# Mutating an antibody against a Trm112 family protein

The target is a Trm112 family protein from Actinomycetes: MAGAPAGSGEPWREEWVRSLLRCPVDHAELRDVALADEVAGLACTDAGHRVAYPVIDGVPVLLVDDAVPLG

The starting antibody Fv, with each chain numbered sequentially, is: VH: QVQLVQSGAEVKKPGSSVKVSCKASGYIFRFHPINWVRQAPGQGLEWMGRVLAIHDSTDYAEKFKKRVTITADKSTSTAYMELSSLRSEDTAVYYCARSRRKTYVLAYWGQGTLVTVSS VL: EIVLTQSPDFQSVTPKEKVTITCSANSAVSSIYWYQQKPDQSPKLWVHGNSKLESGVPSRFSGSGSGTDFTLTINSLEAEDAATYYCHHATRDDFTFGGGTKVEIK

All structures and changes in binding here are predicted, not measured.

## 1. Heavy R101Q

Heavy R101, in CDR-H3, packs against target E38 and forms a salt bridge with it. The R101Q variant behaves as a greatly improved binder in the prediction and becomes the parent. Glutamine keeps the packing but gives up the charge pair. That salt bridge is evidently dispensable, though the contacts do not explain so large a gain.

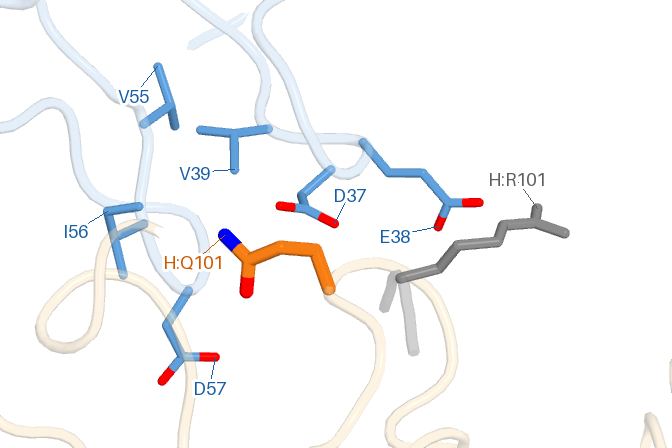
Heavy R101Q near target E38, V39 and D57, with the old side chain gray, the new one orange and target residues blue. Only one of the repeated predictions is pictured each time, with dashes for its possible hydrogen bonds; the discussion ignores those that don't recur across predictions.

## 2. Light F95A

Light F95, in CDR-L3, has no lasting contact with the target. For the complex, F95A is predicted to be affinity-neutral, and the parent stays. Alanine makes no contact either, although heavy K102 now lies near the similarly charged target R13. The ring seems to contribute little.

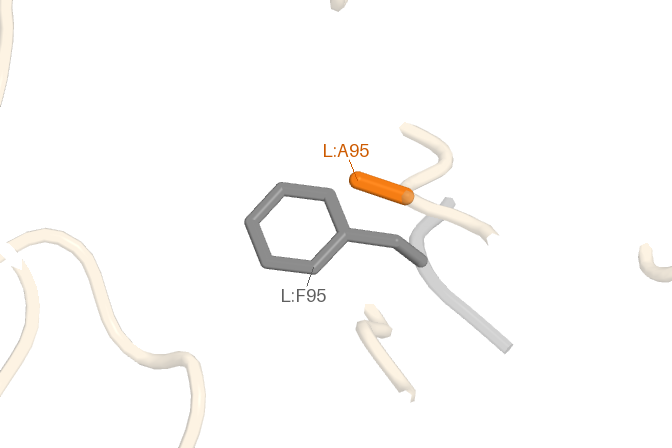
Light F95A, with no target residue close enough to draw.

## 3. Heavy H32Y and light D94S

Heavy H32, in CDR-H1, rests against target D37, while light D94, in CDR-L3, makes no steady contact. This pair likely gives a poorer binder than the parent and is dropped. Tyrosine reaches target V39 as well as D37, and serine remains uninvolved. The contacts do not explain the loss, and neither mutation can be blamed alone.

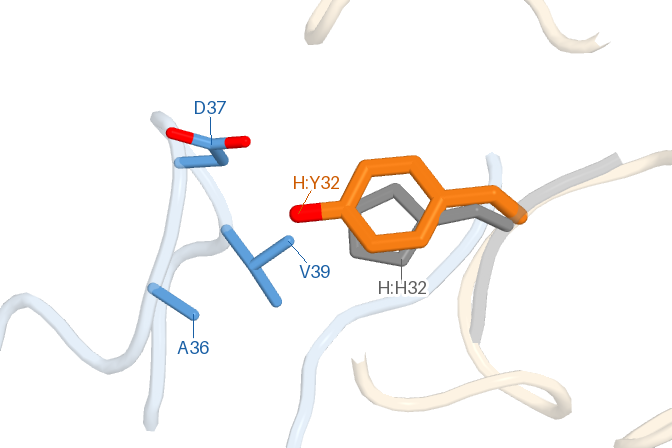
Heavy H32Y beside target A36, D37 and V39.

## 4. Heavy F31M

Heavy F31, in CDR-H1, lies across the nonpolar target residues P54, I56 and V68. Predicted binding deteriorates after F31M, so phenylalanine stays. Methionine misses V68, and heavy R30 loses its hydrogen bond to the backbone of target D65. A flexible chain probably covers this patch less well than a broad ring.

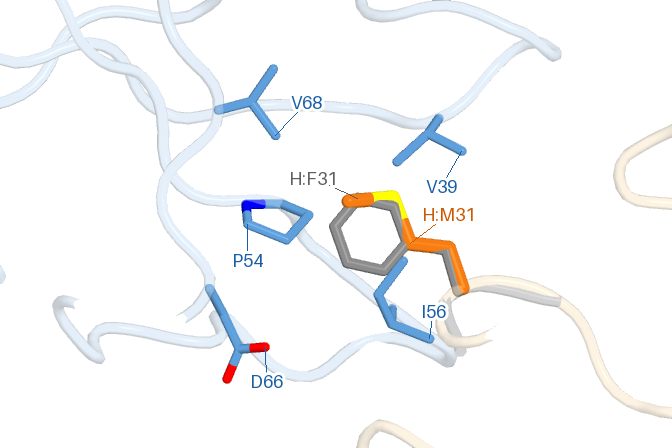
Heavy F31M among target P54, I56 and V68.

## 5. Heavy L52E

Heavy L52, in CDR-H2, packs against target I56 and D57. The computed verdict on L52E is sharply reduced binding, and it is discarded. Glutamate holds no steady contact, and the antibody adopts a different pose. A negative charge is probably unwelcome between a hydrophobic side chain and an aspartate.

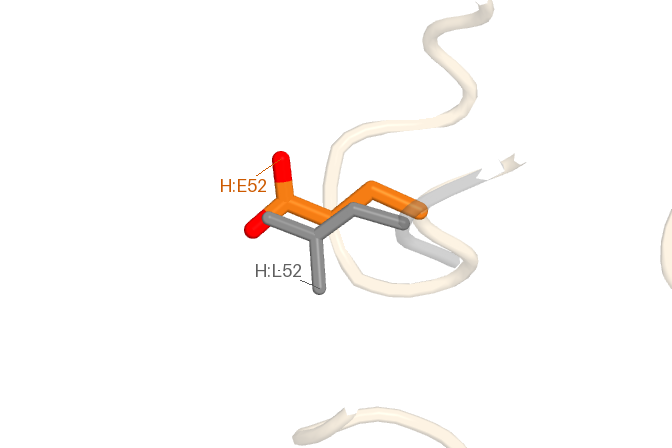
Heavy L52E, with the parent laid onto the new pose and no target residue close enough to draw.

## 6. Light R92G

Light R92, in CDR-L3, forms a salt bridge with target D57 and a hydrogen bond to its backbone. The R92G variant is modelled as equivalent to the parent, which is retained. Glycine loses both interactions, and heavy Y104 also releases D57. However, heavy Q101 trades target E38 for the D57 backbone, and heavy K102 pairs with target E10 while nearing R13. These shifts may compensate.

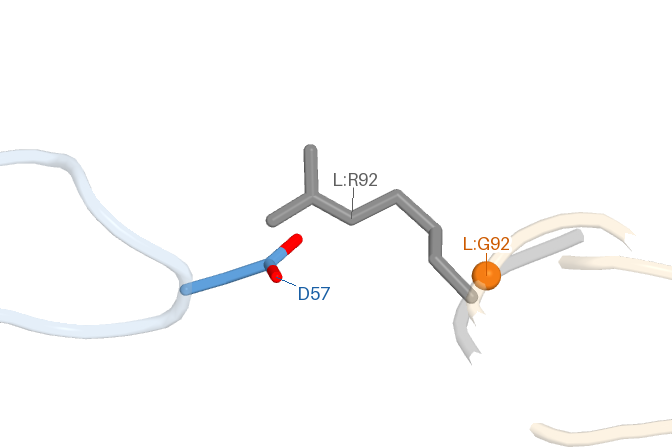
Light R92G beside target D57.

## 7. Heavy Y27S and heavy Q101S

Heavy Y27, in CDR-H1, only grazes target D37, while heavy Q101 packs against target E38. Together, these mutations are predicted to reduce affinity severely and are not kept. The candidate cannot be placed reliably on the target, so there are no new contacts to interpret. Shortening either side chain could remove packing or loop support.

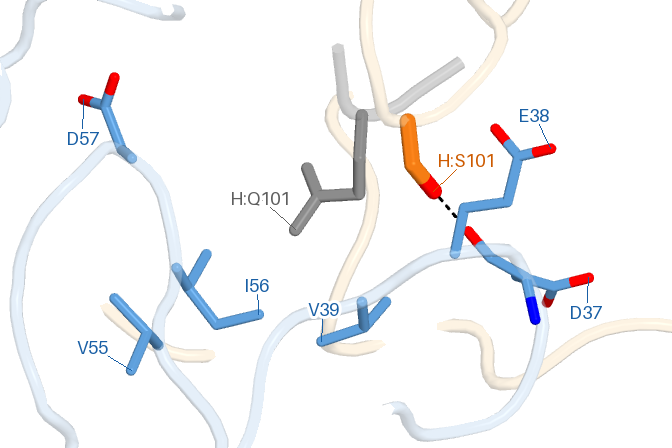
Heavy Q101S near target E38, V39 and D57.

## 8. Heavy H55F and heavy V105T

Heavy H55, in CDR-H2, touches target I56 and V59 and hydrogen-bonds to the I56 backbone. Heavy V105, in CDR-H3, has no regular target contact. This candidate is likely a better binder and becomes the parent. Phenylalanine gives up the hydrogen bond but extends its packing to target V61. Threonine makes no contact, and heavy Q101 leaves target E38. Fuller hydrophobic coverage is a plausible cause, but the two mutations are never tested separately.

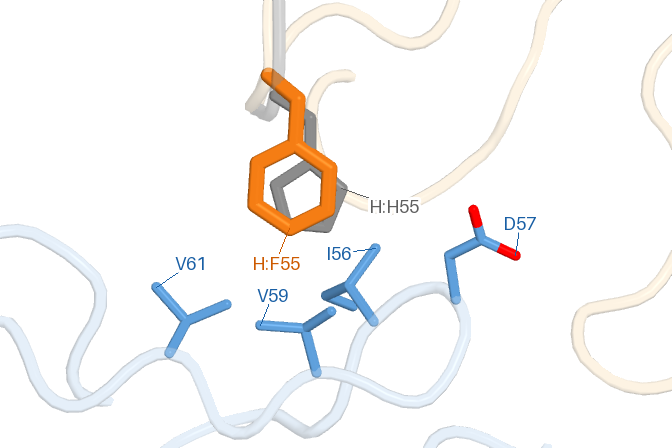
Heavy H55F against target I56, V59 and V61.

## 9. Heavy I54K

Heavy I54, in CDR-H2, contacts target I56, V61 and D66. Modelled binding weakens after I54K, so isoleucine stays. Lysine gains a salt bridge with D66 but loses V61. The charge pair apparently cannot repay the lost nonpolar packing and the cost of drawing a charge out of water.

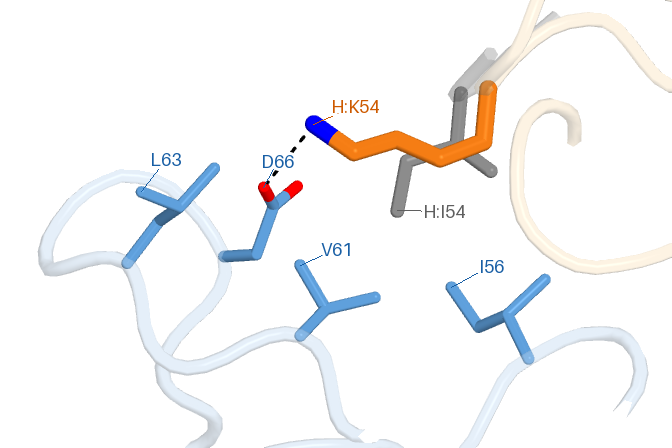
Heavy I54K among target I56, V61, L63 and D66.

## 10. Heavy K102D

Heavy K102, in CDR-H3, sits near target R13, another positive charge. The predicted verdict on K102D is essentially unchanged binding, and the parent stands. Aspartate removes the like-charge pairing but finds no steady partner. Any repulsion is probably weak, as is common for mobile side chains in water.

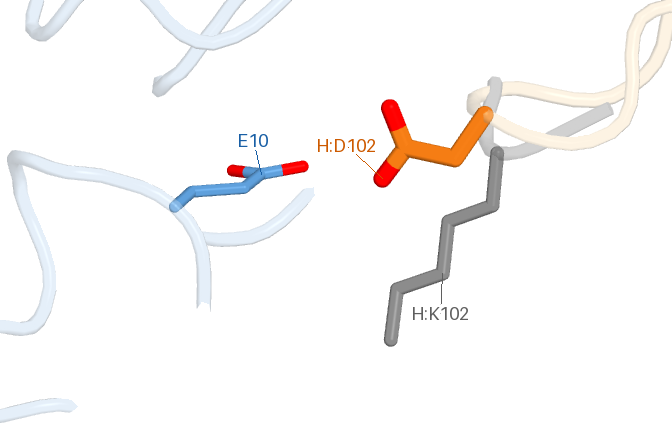
Heavy K102D near target E10.

## 11. Heavy P33S

Heavy P33, in CDR-H1, does not consistently touch the target. The P33S variant is predicted to behave as an improved binder and becomes the parent. Serine makes no contact itself, but light R92 gains packing against target D57 and a hydrogen bond to its backbone. The effect seems indirect: removing proline's constraint may let the loops settle differently.

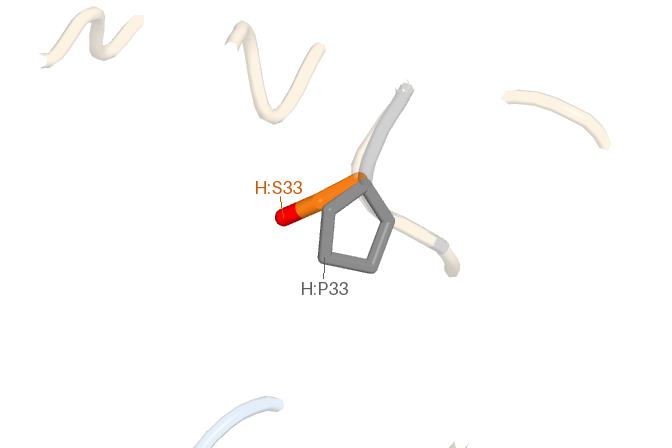
Heavy P33S, with no target residue within drawing range.

## 12. Heavy F31L

Heavy F31 still covers target P54, I56 and V68. In the modelled complex, F31L is strongly affinity-reducing and is set aside. Leucine, like methionine, misses V68, although heavy I28 now touches it. Heavy R30 shifts its backbone hydrogen bond from target D65 to D66, and heavy R100 loses its salt bridge with target E38. Hydrophobicity alone seems insufficient here without the ring's shape and reach.

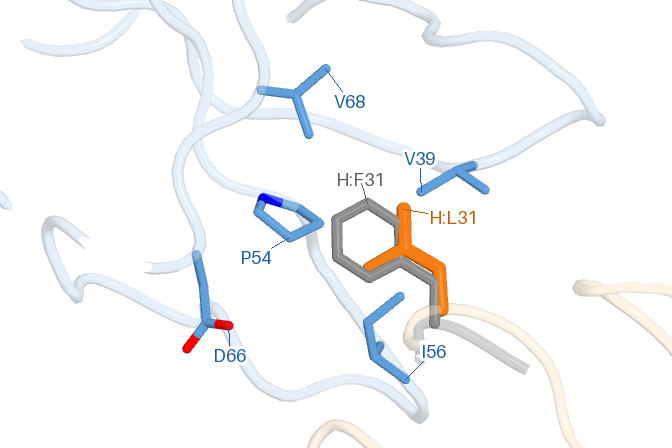
Heavy F31L among target P54, I56 and V68.

## 13. Heavy R100S

Heavy R100, in CDR-H3, forms a salt bridge with target E38. With R100S, the binder is likely on par with the parent, which is kept. Serine hydrogen-bonds to E38 instead, suggesting that this glutamate does not need a charged partner.

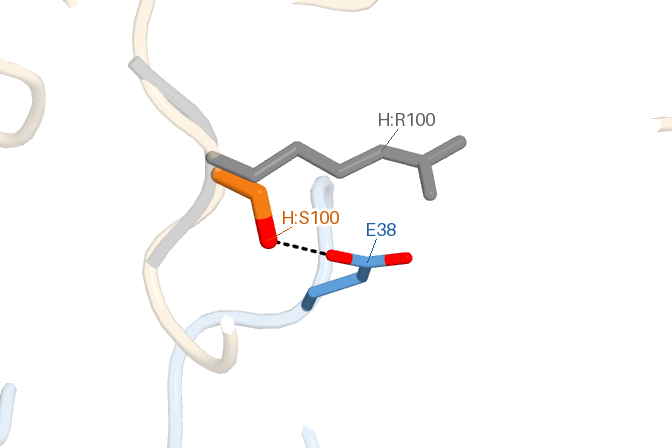
Heavy R100S beside target E38.

## 14. Light R92V

Light R92 engages target D57 through packing, a salt bridge and a backbone hydrogen bond. Predicted binding remains comparable after R92V, and the parent is unchanged. Valine makes no steady contact, heavy R100 loses its bridge to target E38, and heavy K102 approaches target R13. Since glycine is tolerated too, the arginine's contacts probably add little overall.

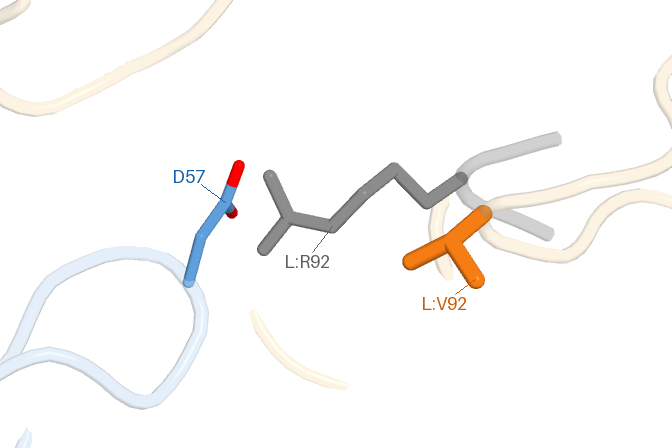
Light R92V near target D57.

## 15. Heavy F31L and heavy L52H

Heavy F31 packs against target P54, I56 and V68, and heavy L52 against target I56 and D57. The computed verdict on this pair is greatly reduced binding, and it is not adopted. Leucine again misses V68, while histidine leaves I56 and only brushes D57. Heavy R30 swaps the backbone of target D65 for those of D66 and A67, heavy R100 releases target E38, and light R92 stops packing on D57. F31L alone already carries a large predicted loss, so the share due to L52H is uncertain.

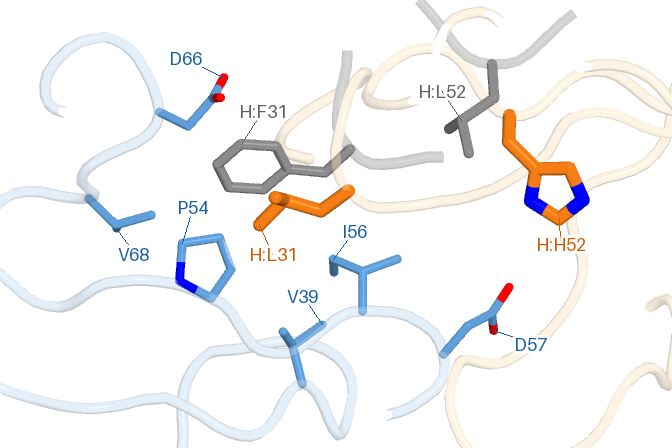
Heavy F31L and L52H near target P54, I56, D57 and V68.

## The resulting design and its lessons

The best design is candidate 11, carrying heavy P33S, H55F, R101Q and V105T: VH: QVQLVQSGAEVKKPGSSVKVSCKASGYIFRFHSINWVRQAPGQGLEWMGRVLAIFDSTDYAEKFKKRVTITADKSTSTAYMELSSLRSEDTAVYYCARSRQKTYTLAYWGQGTLVTVSS VL: EIVLTQSPDFQSVTPKEKVTITCSANSAVSSIYWYQQKPDQSPKLWVHGNSKLESGVPSRFSGSGSGTDFTLTINSLEAEDAATYYCHHATRDDFTFGGGTKVEIK

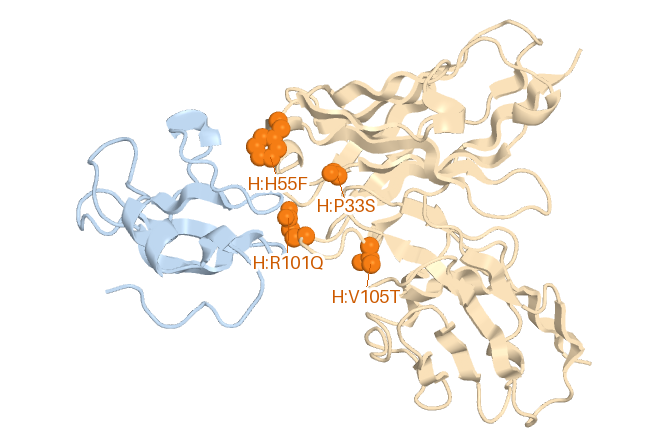
The whole final complex, with the target pale blue, the binder pale orange and side chains that differ from the start as orange spheres.

It is predicted to bind far better than the start, with a confidently modelled interface. At its center, heavy F31, L52, I54 and F55 all contact target I56 and together cover P54, V59, V61 and V68. The predictions favor an aromatic ring at heavy 31 and branched nonpolar side chains at heavy 52 and 54. They also favor phenylalanine at heavy 55, at least alongside T105, and serine over proline at heavy 33.

Around this core, heavy R30, R98, R100 and K102 pair with target D66, D37, E38 and E10, respectively, and light R92 with target D57. The first two are untested, while the other three can each be replaced with little predicted effect. At heavy 101, neutral glutamine, which ends up against target V39, is preferred to arginine.

The predictions thus favor close nonpolar packing around target I56, with a more forgiving polar rim. They argue against replacing the ring at heavy 31 with an aliphatic chain, or putting charge into the core, even to gain a salt bridge.